Client: The target is RNA polymerase subunit sigma-24 from the PVC group: MAMDERTDPELVRASLDGRQYAYEELVQRHQDAVFGLAVSMTRNREDAADMAQEAFIRAYRKLEQYNPDYSFRSWLLRICANQTKNLFRSRSNRRKMEERHMVQTEIEQDAVEPDFRALEEALAKLPPKLGVPLRLKHMEGLPYDEVAEVLGIGVSAAKMRVLRAKKLLVEYLEP

The starting binder is: SRRERKEELREEILEAFDEIDRLDEKLYEMKRSGKASDEEIRDVAMQMRELAPRLFFLLVEMFSL

Consultant: All structures and binding outcomes here are computed predictions, with no affinity measurements behind them.

Client: What happens with Asp21→Ser, Leu55→Ile, Phe56→Trp and Phe63→Leu in the binder?

Consultant: This mutant is predicted to bind far more weakly, and it has no reliable placement. In the parent, binder Phe63 lies against a largely hydrophobic target patch including Leu119, Leu169, Tyr172 and Leu173. Leucine may fill it less well, but any of the changes could contribute. We keep the parent.

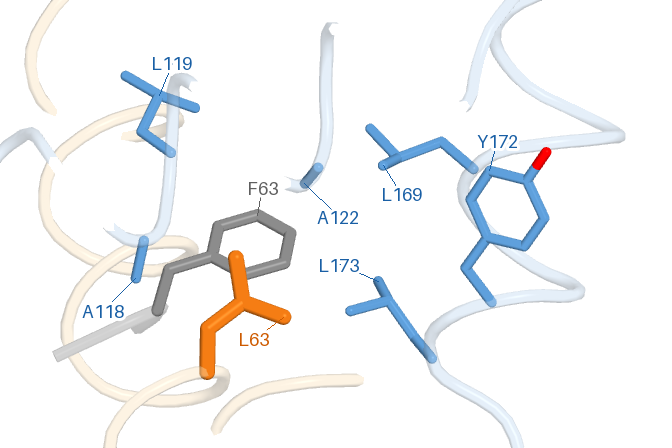
Phe63→Leu near target Leu119, Leu169, Tyr172 and Leu173, with the old side chain gray, the new one orange and target residues blue. Each close-up shows one of several predicted models, with close polar atoms joined by dashes; the text counts only contacts that most of the models share.

Client: And Ile13→Tyr, Leu59→Val, Phe63→Val and Ser64→His?

Consultant: They are predicted to weaken binding and are dropped. Binder Tyr13 gains a hydrogen bond to target His138, but Val59 loses target Leu169 and Val63 only grazes its patch. The shorter side chains probably leave that greasy surface poorly covered.

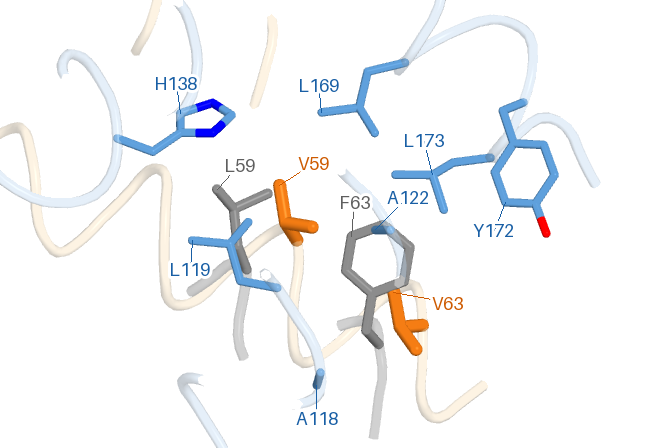
Phe63→Val and Leu59→Val near target Leu119, Leu169 and Leu173.

Client: What about Arg10→Tyr, Asp21→Glu, Ala52→Glu and Leu59→Pro?

Consultant: The set is predicted to be very damaging, leaving no dependable model of the complex. Proline may disrupt the binder's second helix where Leu59 meets target Leu119 and Leu169, while Glu52 could put negative charge near target Glu140. The parent stays.

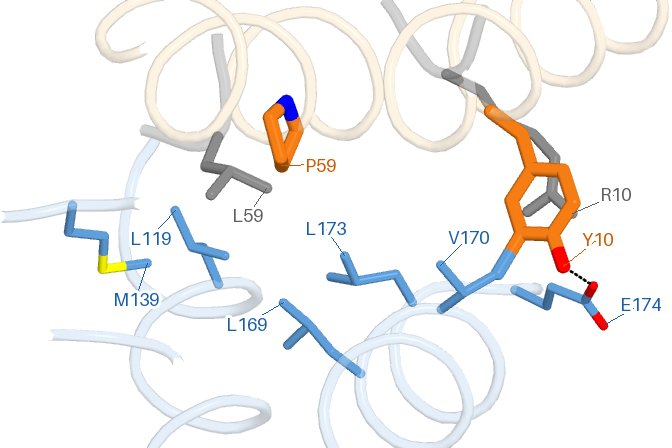
Arg10→Tyr and Leu59→Pro near target Leu119, Leu169 and Leu173.

Client: How do Phe17→Met, Glu25→Arg and Phe56→Tyr fare?

Consultant: They come out behind in the prediction and are discarded. Binder Met17 keeps target His138 and Lys166, Tyr56 adds target Met139, and position 25 makes no lasting contact either way. Binder Asp21 loses its hydrogen bond to target Tyr144, but the contacts give no clear explanation.

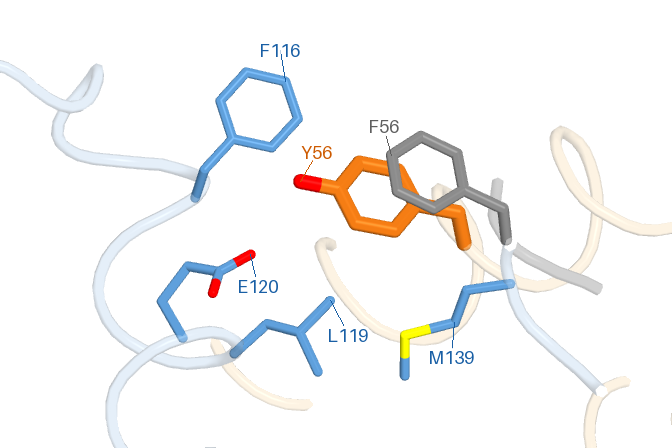
Phe56→Tyr near target Phe116, Leu119 and Met139.

Client: What of Phe17→Gln, Asp24→Arg and Leu59→Glu?

Consultant: These are predicted to impair binding severely, with the binder's position left uncertain. The parent's Asp24 forms a salt bridge with target Lys137 and hydrogen-bonds to the target's Tyr144 backbone. Arginine would reverse that charge, and the other changes put polar groups in place of hydrophobic contacts. None is kept.

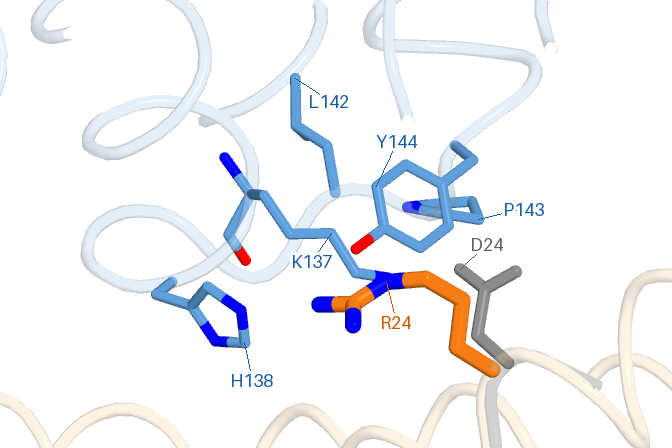
Asp24→Arg, laid onto the parent's pose, near target Lys137, Pro143 and Tyr144.

Client: And Phe17→Tyr, Arg49→Lys and Leu55→Ile?

Consultant: Predicted binding is much weaker, with no trustworthy arrangement, so the parent stands. Binder Phe17 and Leu55 both rest against target His138. These substitutions look conservative, but an added hydroxyl or a branch nearer the backbone may fit poorly there.

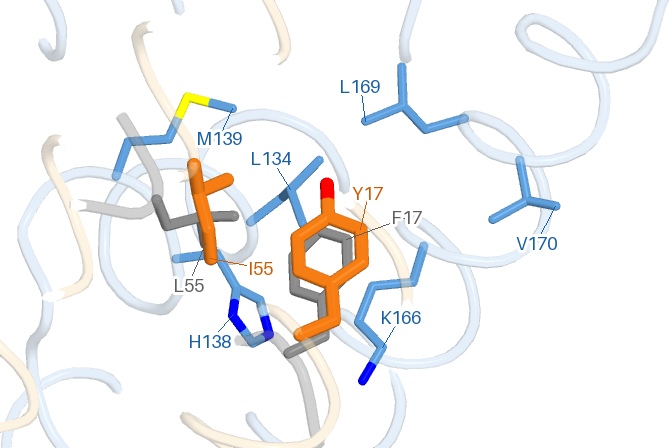
Phe17→Tyr and Leu55→Ile near target His138, Met139 and Lys166.

Client: What happens with Arg10→Leu, Arg42→Tyr, Ala45→Arg and Phe56→Lys?

Consultant: This mutant is predicted to bind more tightly and becomes the parent. On the binder's second helix, Arg45 reaches target Ser71 and forms a salt bridge with target Glu146, where alanine made no lasting contact. Binder Lys56 keeps target Phe116 and trades Leu119 for Met139, while Leu10 and Tyr42 only brush the target. The binder's unchanged Arg49 also pairs with target Asp8. The new charge pairs may help, though no single change can be credited.

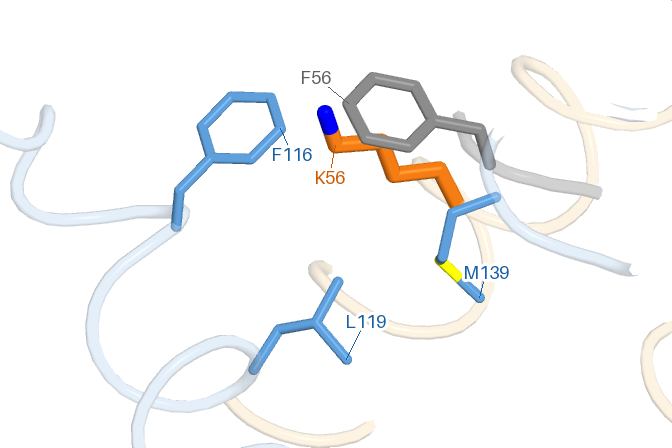
Phe56→Lys near target Phe116, Leu119 and Met139.

Client: What does Asp21→Gln do alone?

Consultant: It is predicted to be tolerated, with binding about the same. The neutral amide gives up the salt bridge to target Lys166, suggesting that this pair is dispensable in this parent. With no gain, Asp21 stays.

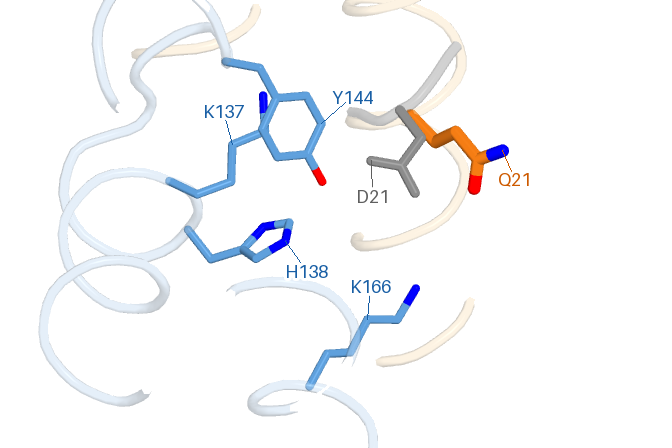
Asp21→Gln near target Lys137, Tyr144 and Lys166.

Client: How about Phe17→Glu, Arg45→Lys and Met48→Leu?

Consultant: They come out far behind in the prediction and are dropped. Binder Lys45 still pairs with target Glu146, and Leu48 still meets target Pro143. Binder Glu17 gains a salt bridge to target Lys166 but loses His138, while the bridges from binder Asp21 and Arg49 disappear. The new charge pair may be a poor substitute for aromatic packing.

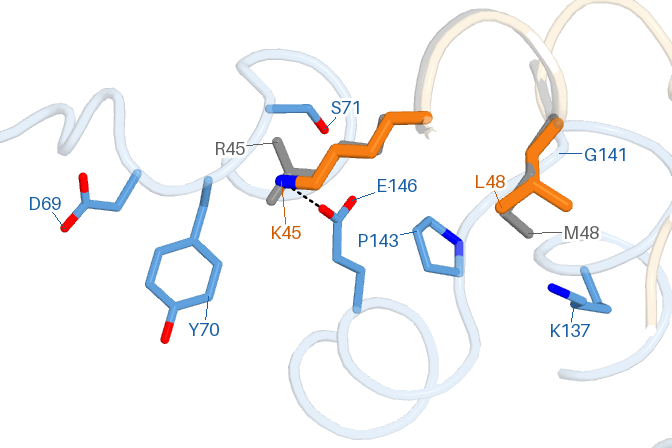
Arg45→Lys and Met48→Leu near target Ser71, Pro143 and Glu146.

Client: And Phe57→Tyr?

Consultant: Predicted binding is essentially unchanged. Either ring lies against target Phe116, and the hydroxyl adds no evident interaction, so the change is not adopted.

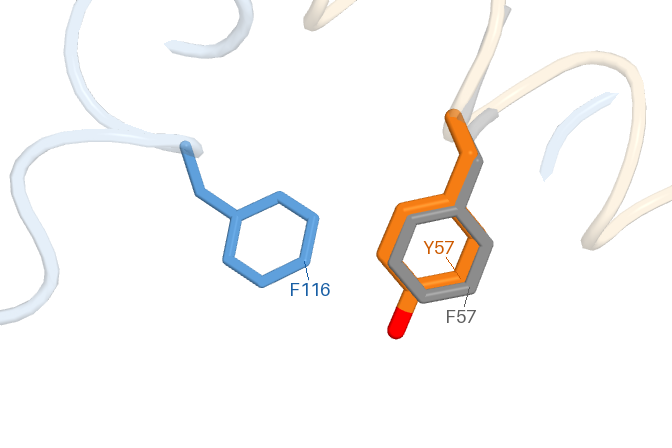
Phe57→Tyr beside target Phe116.

Client: What about Phe17→Leu, Ile20→Arg and Phe63→Met?

Consultant: The combination is predicted to weaken binding greatly and yields no credible docking. It removes the binder's rings from target His138 and from the patch around target Leu173. Binder Arg20 could also be repelled by target Lys137. We keep the parent.

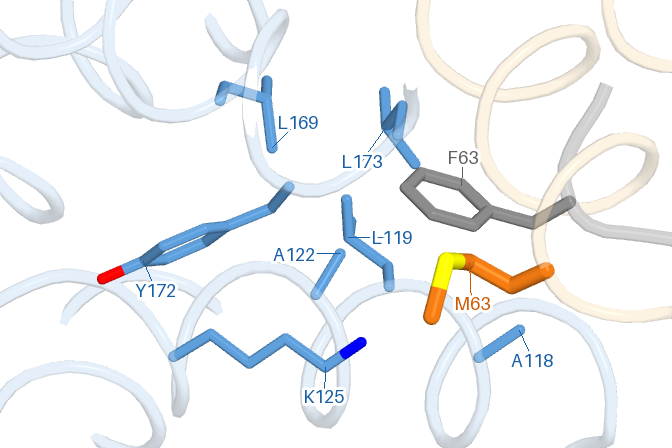
Phe63→Met near target Leu119, Ala122, Tyr172 and Leu173.

Client: What does Ala52→Gly do?

Consultant: It is predicted to strengthen binding and is carried forward. The alanine sits against target Met139 and Glu140, whereas glycine only skims His138 and Met139. Elsewhere, binder Ile20 and Asp21 gain contact with target Lys137, and binder Met48 with target Gly141. Glycine usually costs helix stability, but removing the methyl group may let the neighbors settle closer.

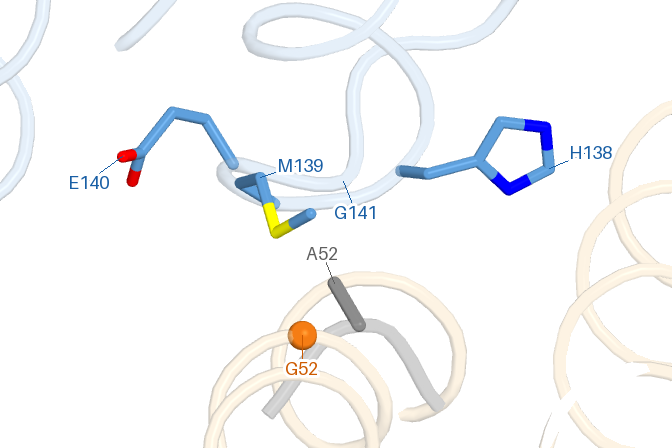
Ala52→Gly near target His138, Met139, Glu140 and Gly141.

Client: And Arg49→Gln?

Consultant: It comes out level in the prediction. Glutamine loses the salt bridge to target Asp8 but also removes a positive charge from beside target Arg73, so the effects may cancel. Arg49 remains.

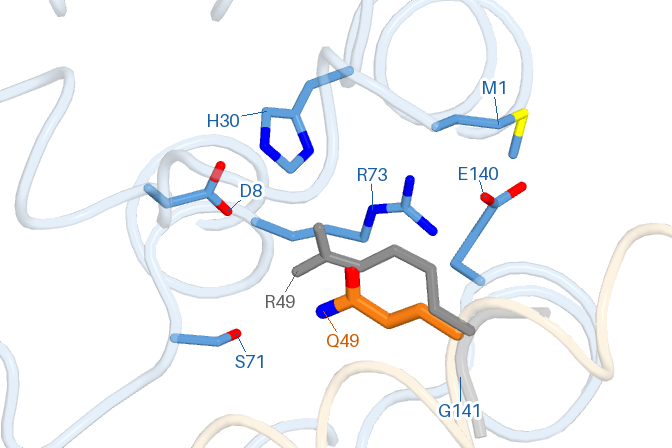
Arg49→Gln near target Asp8, Arg73 and Gly141.

Client: How do Ile20→Ser, Pro53→Ala and Phe57→Met fare?

Consultant: They are predicted to improve binding, giving a new parent. On the binder's first helix, Ser20 replaces hydrophobic contact with target Lys137 and His138 by hydrogen bonding to Lys137. Binder Asp21 and Asp24 also gain contacts with target Tyr144. Binder Ala53 and Met57 touch the target only lightly, though removing proline may steady the second helix. Their separate contributions are unknown.

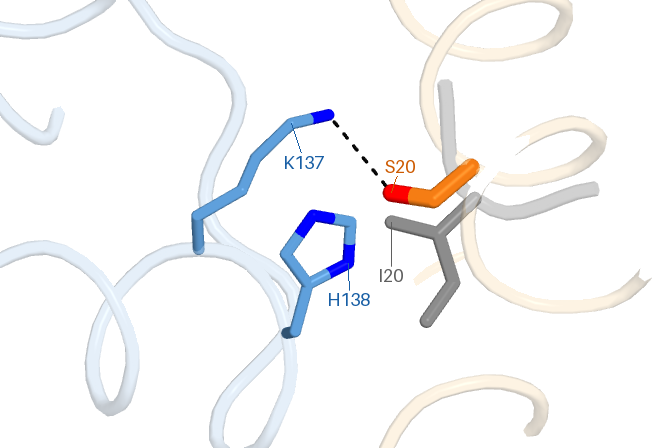
Ile20→Ser near target Lys137 and His138.

Client: What of Ser20→Arg, Asp21→Gln, Met48→Tyr and Gly52→Leu?

Consultant: This mutant is predicted to bind far more weakly and cannot be placed reliably, so it is discarded. Gln21 was tolerated in an earlier parent, which points suspicion toward the added bulk. Binder Arg20 may crowd target Lys137, Tyr48 target Pro143, and Leu52 target His138 and Met139.

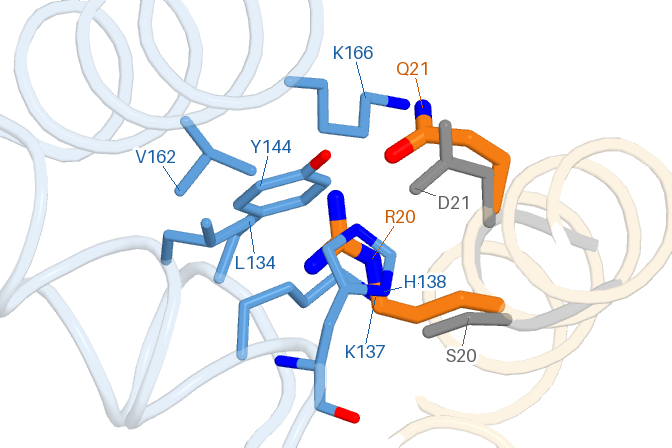
Asp21→Gln and Ser20→Arg, laid onto the parent's pose, near target Lys137, His138, Tyr144 and Lys166.

Client: And Ser20→Ile, Tyr42→Arg, Lys56→Phe and Val60→Pro?

Consultant: Together they are predicted to be highly damaging, with no convincing complex. Three restore starting residues, giving up contacts such as binder Tyr42's hydrogen bond to the target's Asp8 backbone. Proline is the newcomer and may distort the helix where binder Val60 meets target Phe116 and Leu119. The parent stays.

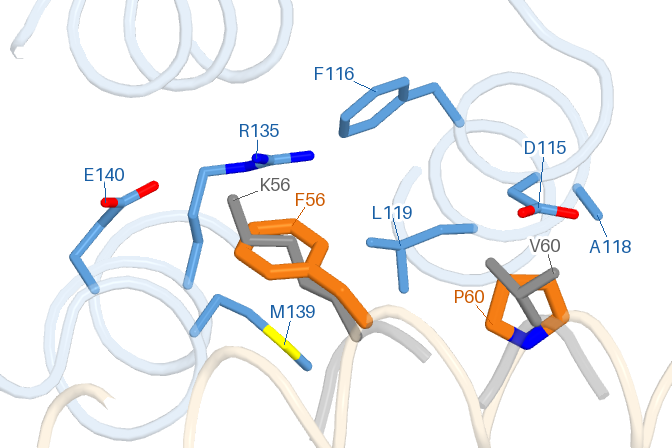
Lys56→Phe and Val60→Pro near target Phe116, Leu119, Met139 and Glu140.

Client: What about Ile13→Tyr, Tyr42→Asn, Leu55→Asn and Lys56→Tyr?

Consultant: They are predicted to impair binding and are not kept. Binder Asn55 hydrogen-bonds to the target's His138 backbone, and Tyr56 to target Glu120. However, binder Asn42 loses the tyrosine's hold on target Thr7, Asp8 and Pro9, and Tyr13 makes only glancing contact. The new bonds may not repay the lost packing.

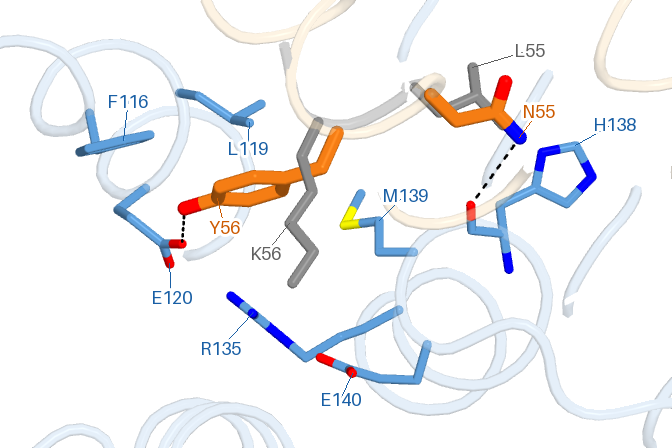
Lys56→Tyr and Leu55→Asn near target Glu120, His138 and Met139.

Client: And Lys56→Met alone?

Consultant: It is predicted to be tolerated, without a gain. Methionine keeps the contacts with target Leu119 and Met139 but loses the salt bridge to target Glu140, suggesting that the charge is optional. Lys56 is retained.

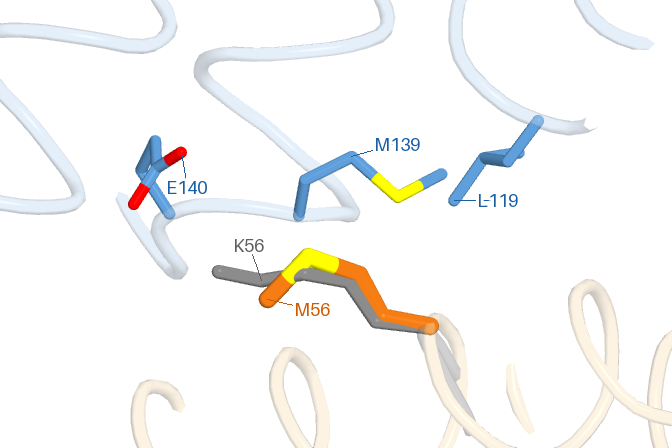
Lys56→Met near target Leu119, Met139 and Glu140.

Client: What does Met62→Phe do?

Consultant: Predicted binding stays about the same, so Met62 remains. Both side chains touch target Leu173. Binder Ile13, Leu14 and Leu59 gain hydrophobic contacts while Asp21 loses target Lys166, perhaps an even trade.

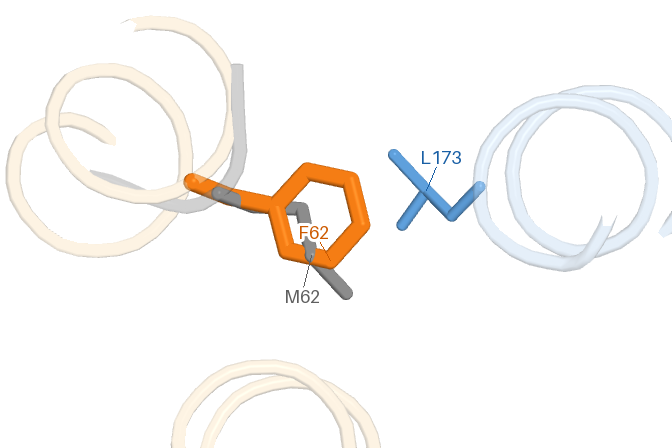
Met62→Phe beside target Leu173.

Client: Which design is best overall?

Consultant: It is the current parent, which carries Arg10→Leu, Ile20→Ser, Arg42→Tyr, Ala45→Arg, Ala52→Gly, Pro53→Ala, Phe56→Lys and Phe57→Met. Its interface is modelled with confidence, and it is predicted to bind far more tightly than the start.

Its sequence is: SRRERKEELLEEILEAFDESDRLDEKLYEMKRSGKASDEEIYDVRMQMRELGARLKMLLVEMFSL

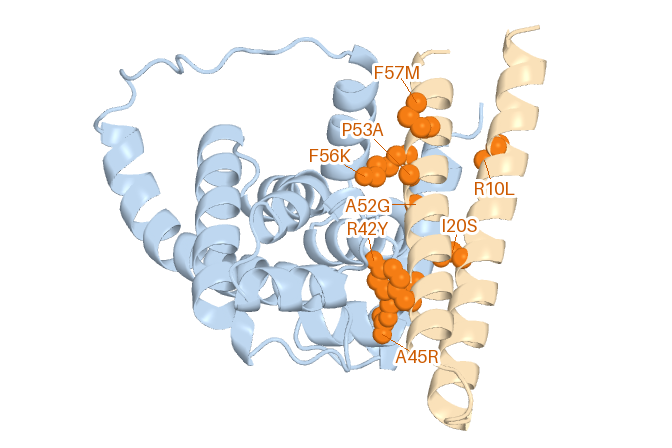
The whole final complex, with the target pale blue, the binder pale orange and side chains that differ from the start as orange spheres.

Client: What does this target want from a binder?

Consultant: The predictions favor hydrophobic cover in two places: binder Phe17 and Leu55 against target His138, and binder Leu59, Val60, Met62 and Phe63 over the patch around target Leu119 and Leu173. Every mutant replacing Phe17, Leu55, Leu59 or Phe63 falls behind, though always with other changes present.

Around target Lys137 and Tyr144, they favor a small polar residue at binder position 20 and an acid at 24. Binder Tyr42 against target Thr7 to Pro9, and Arg45 paired with target Glu146, extend the interface. Glycine at binder position 52 is the only change predicted to help on its own. The charges at binder positions 21, 49 and 56 each appear dispensable, and position 62 also accepts a ring.

The predictions, largely from combined changes, argue against proline at binder positions 59 and 60, arginine at 20 or 24 near target Lys137, bulk at 52, and smaller or polar replacements for the main hydrophobic contacts.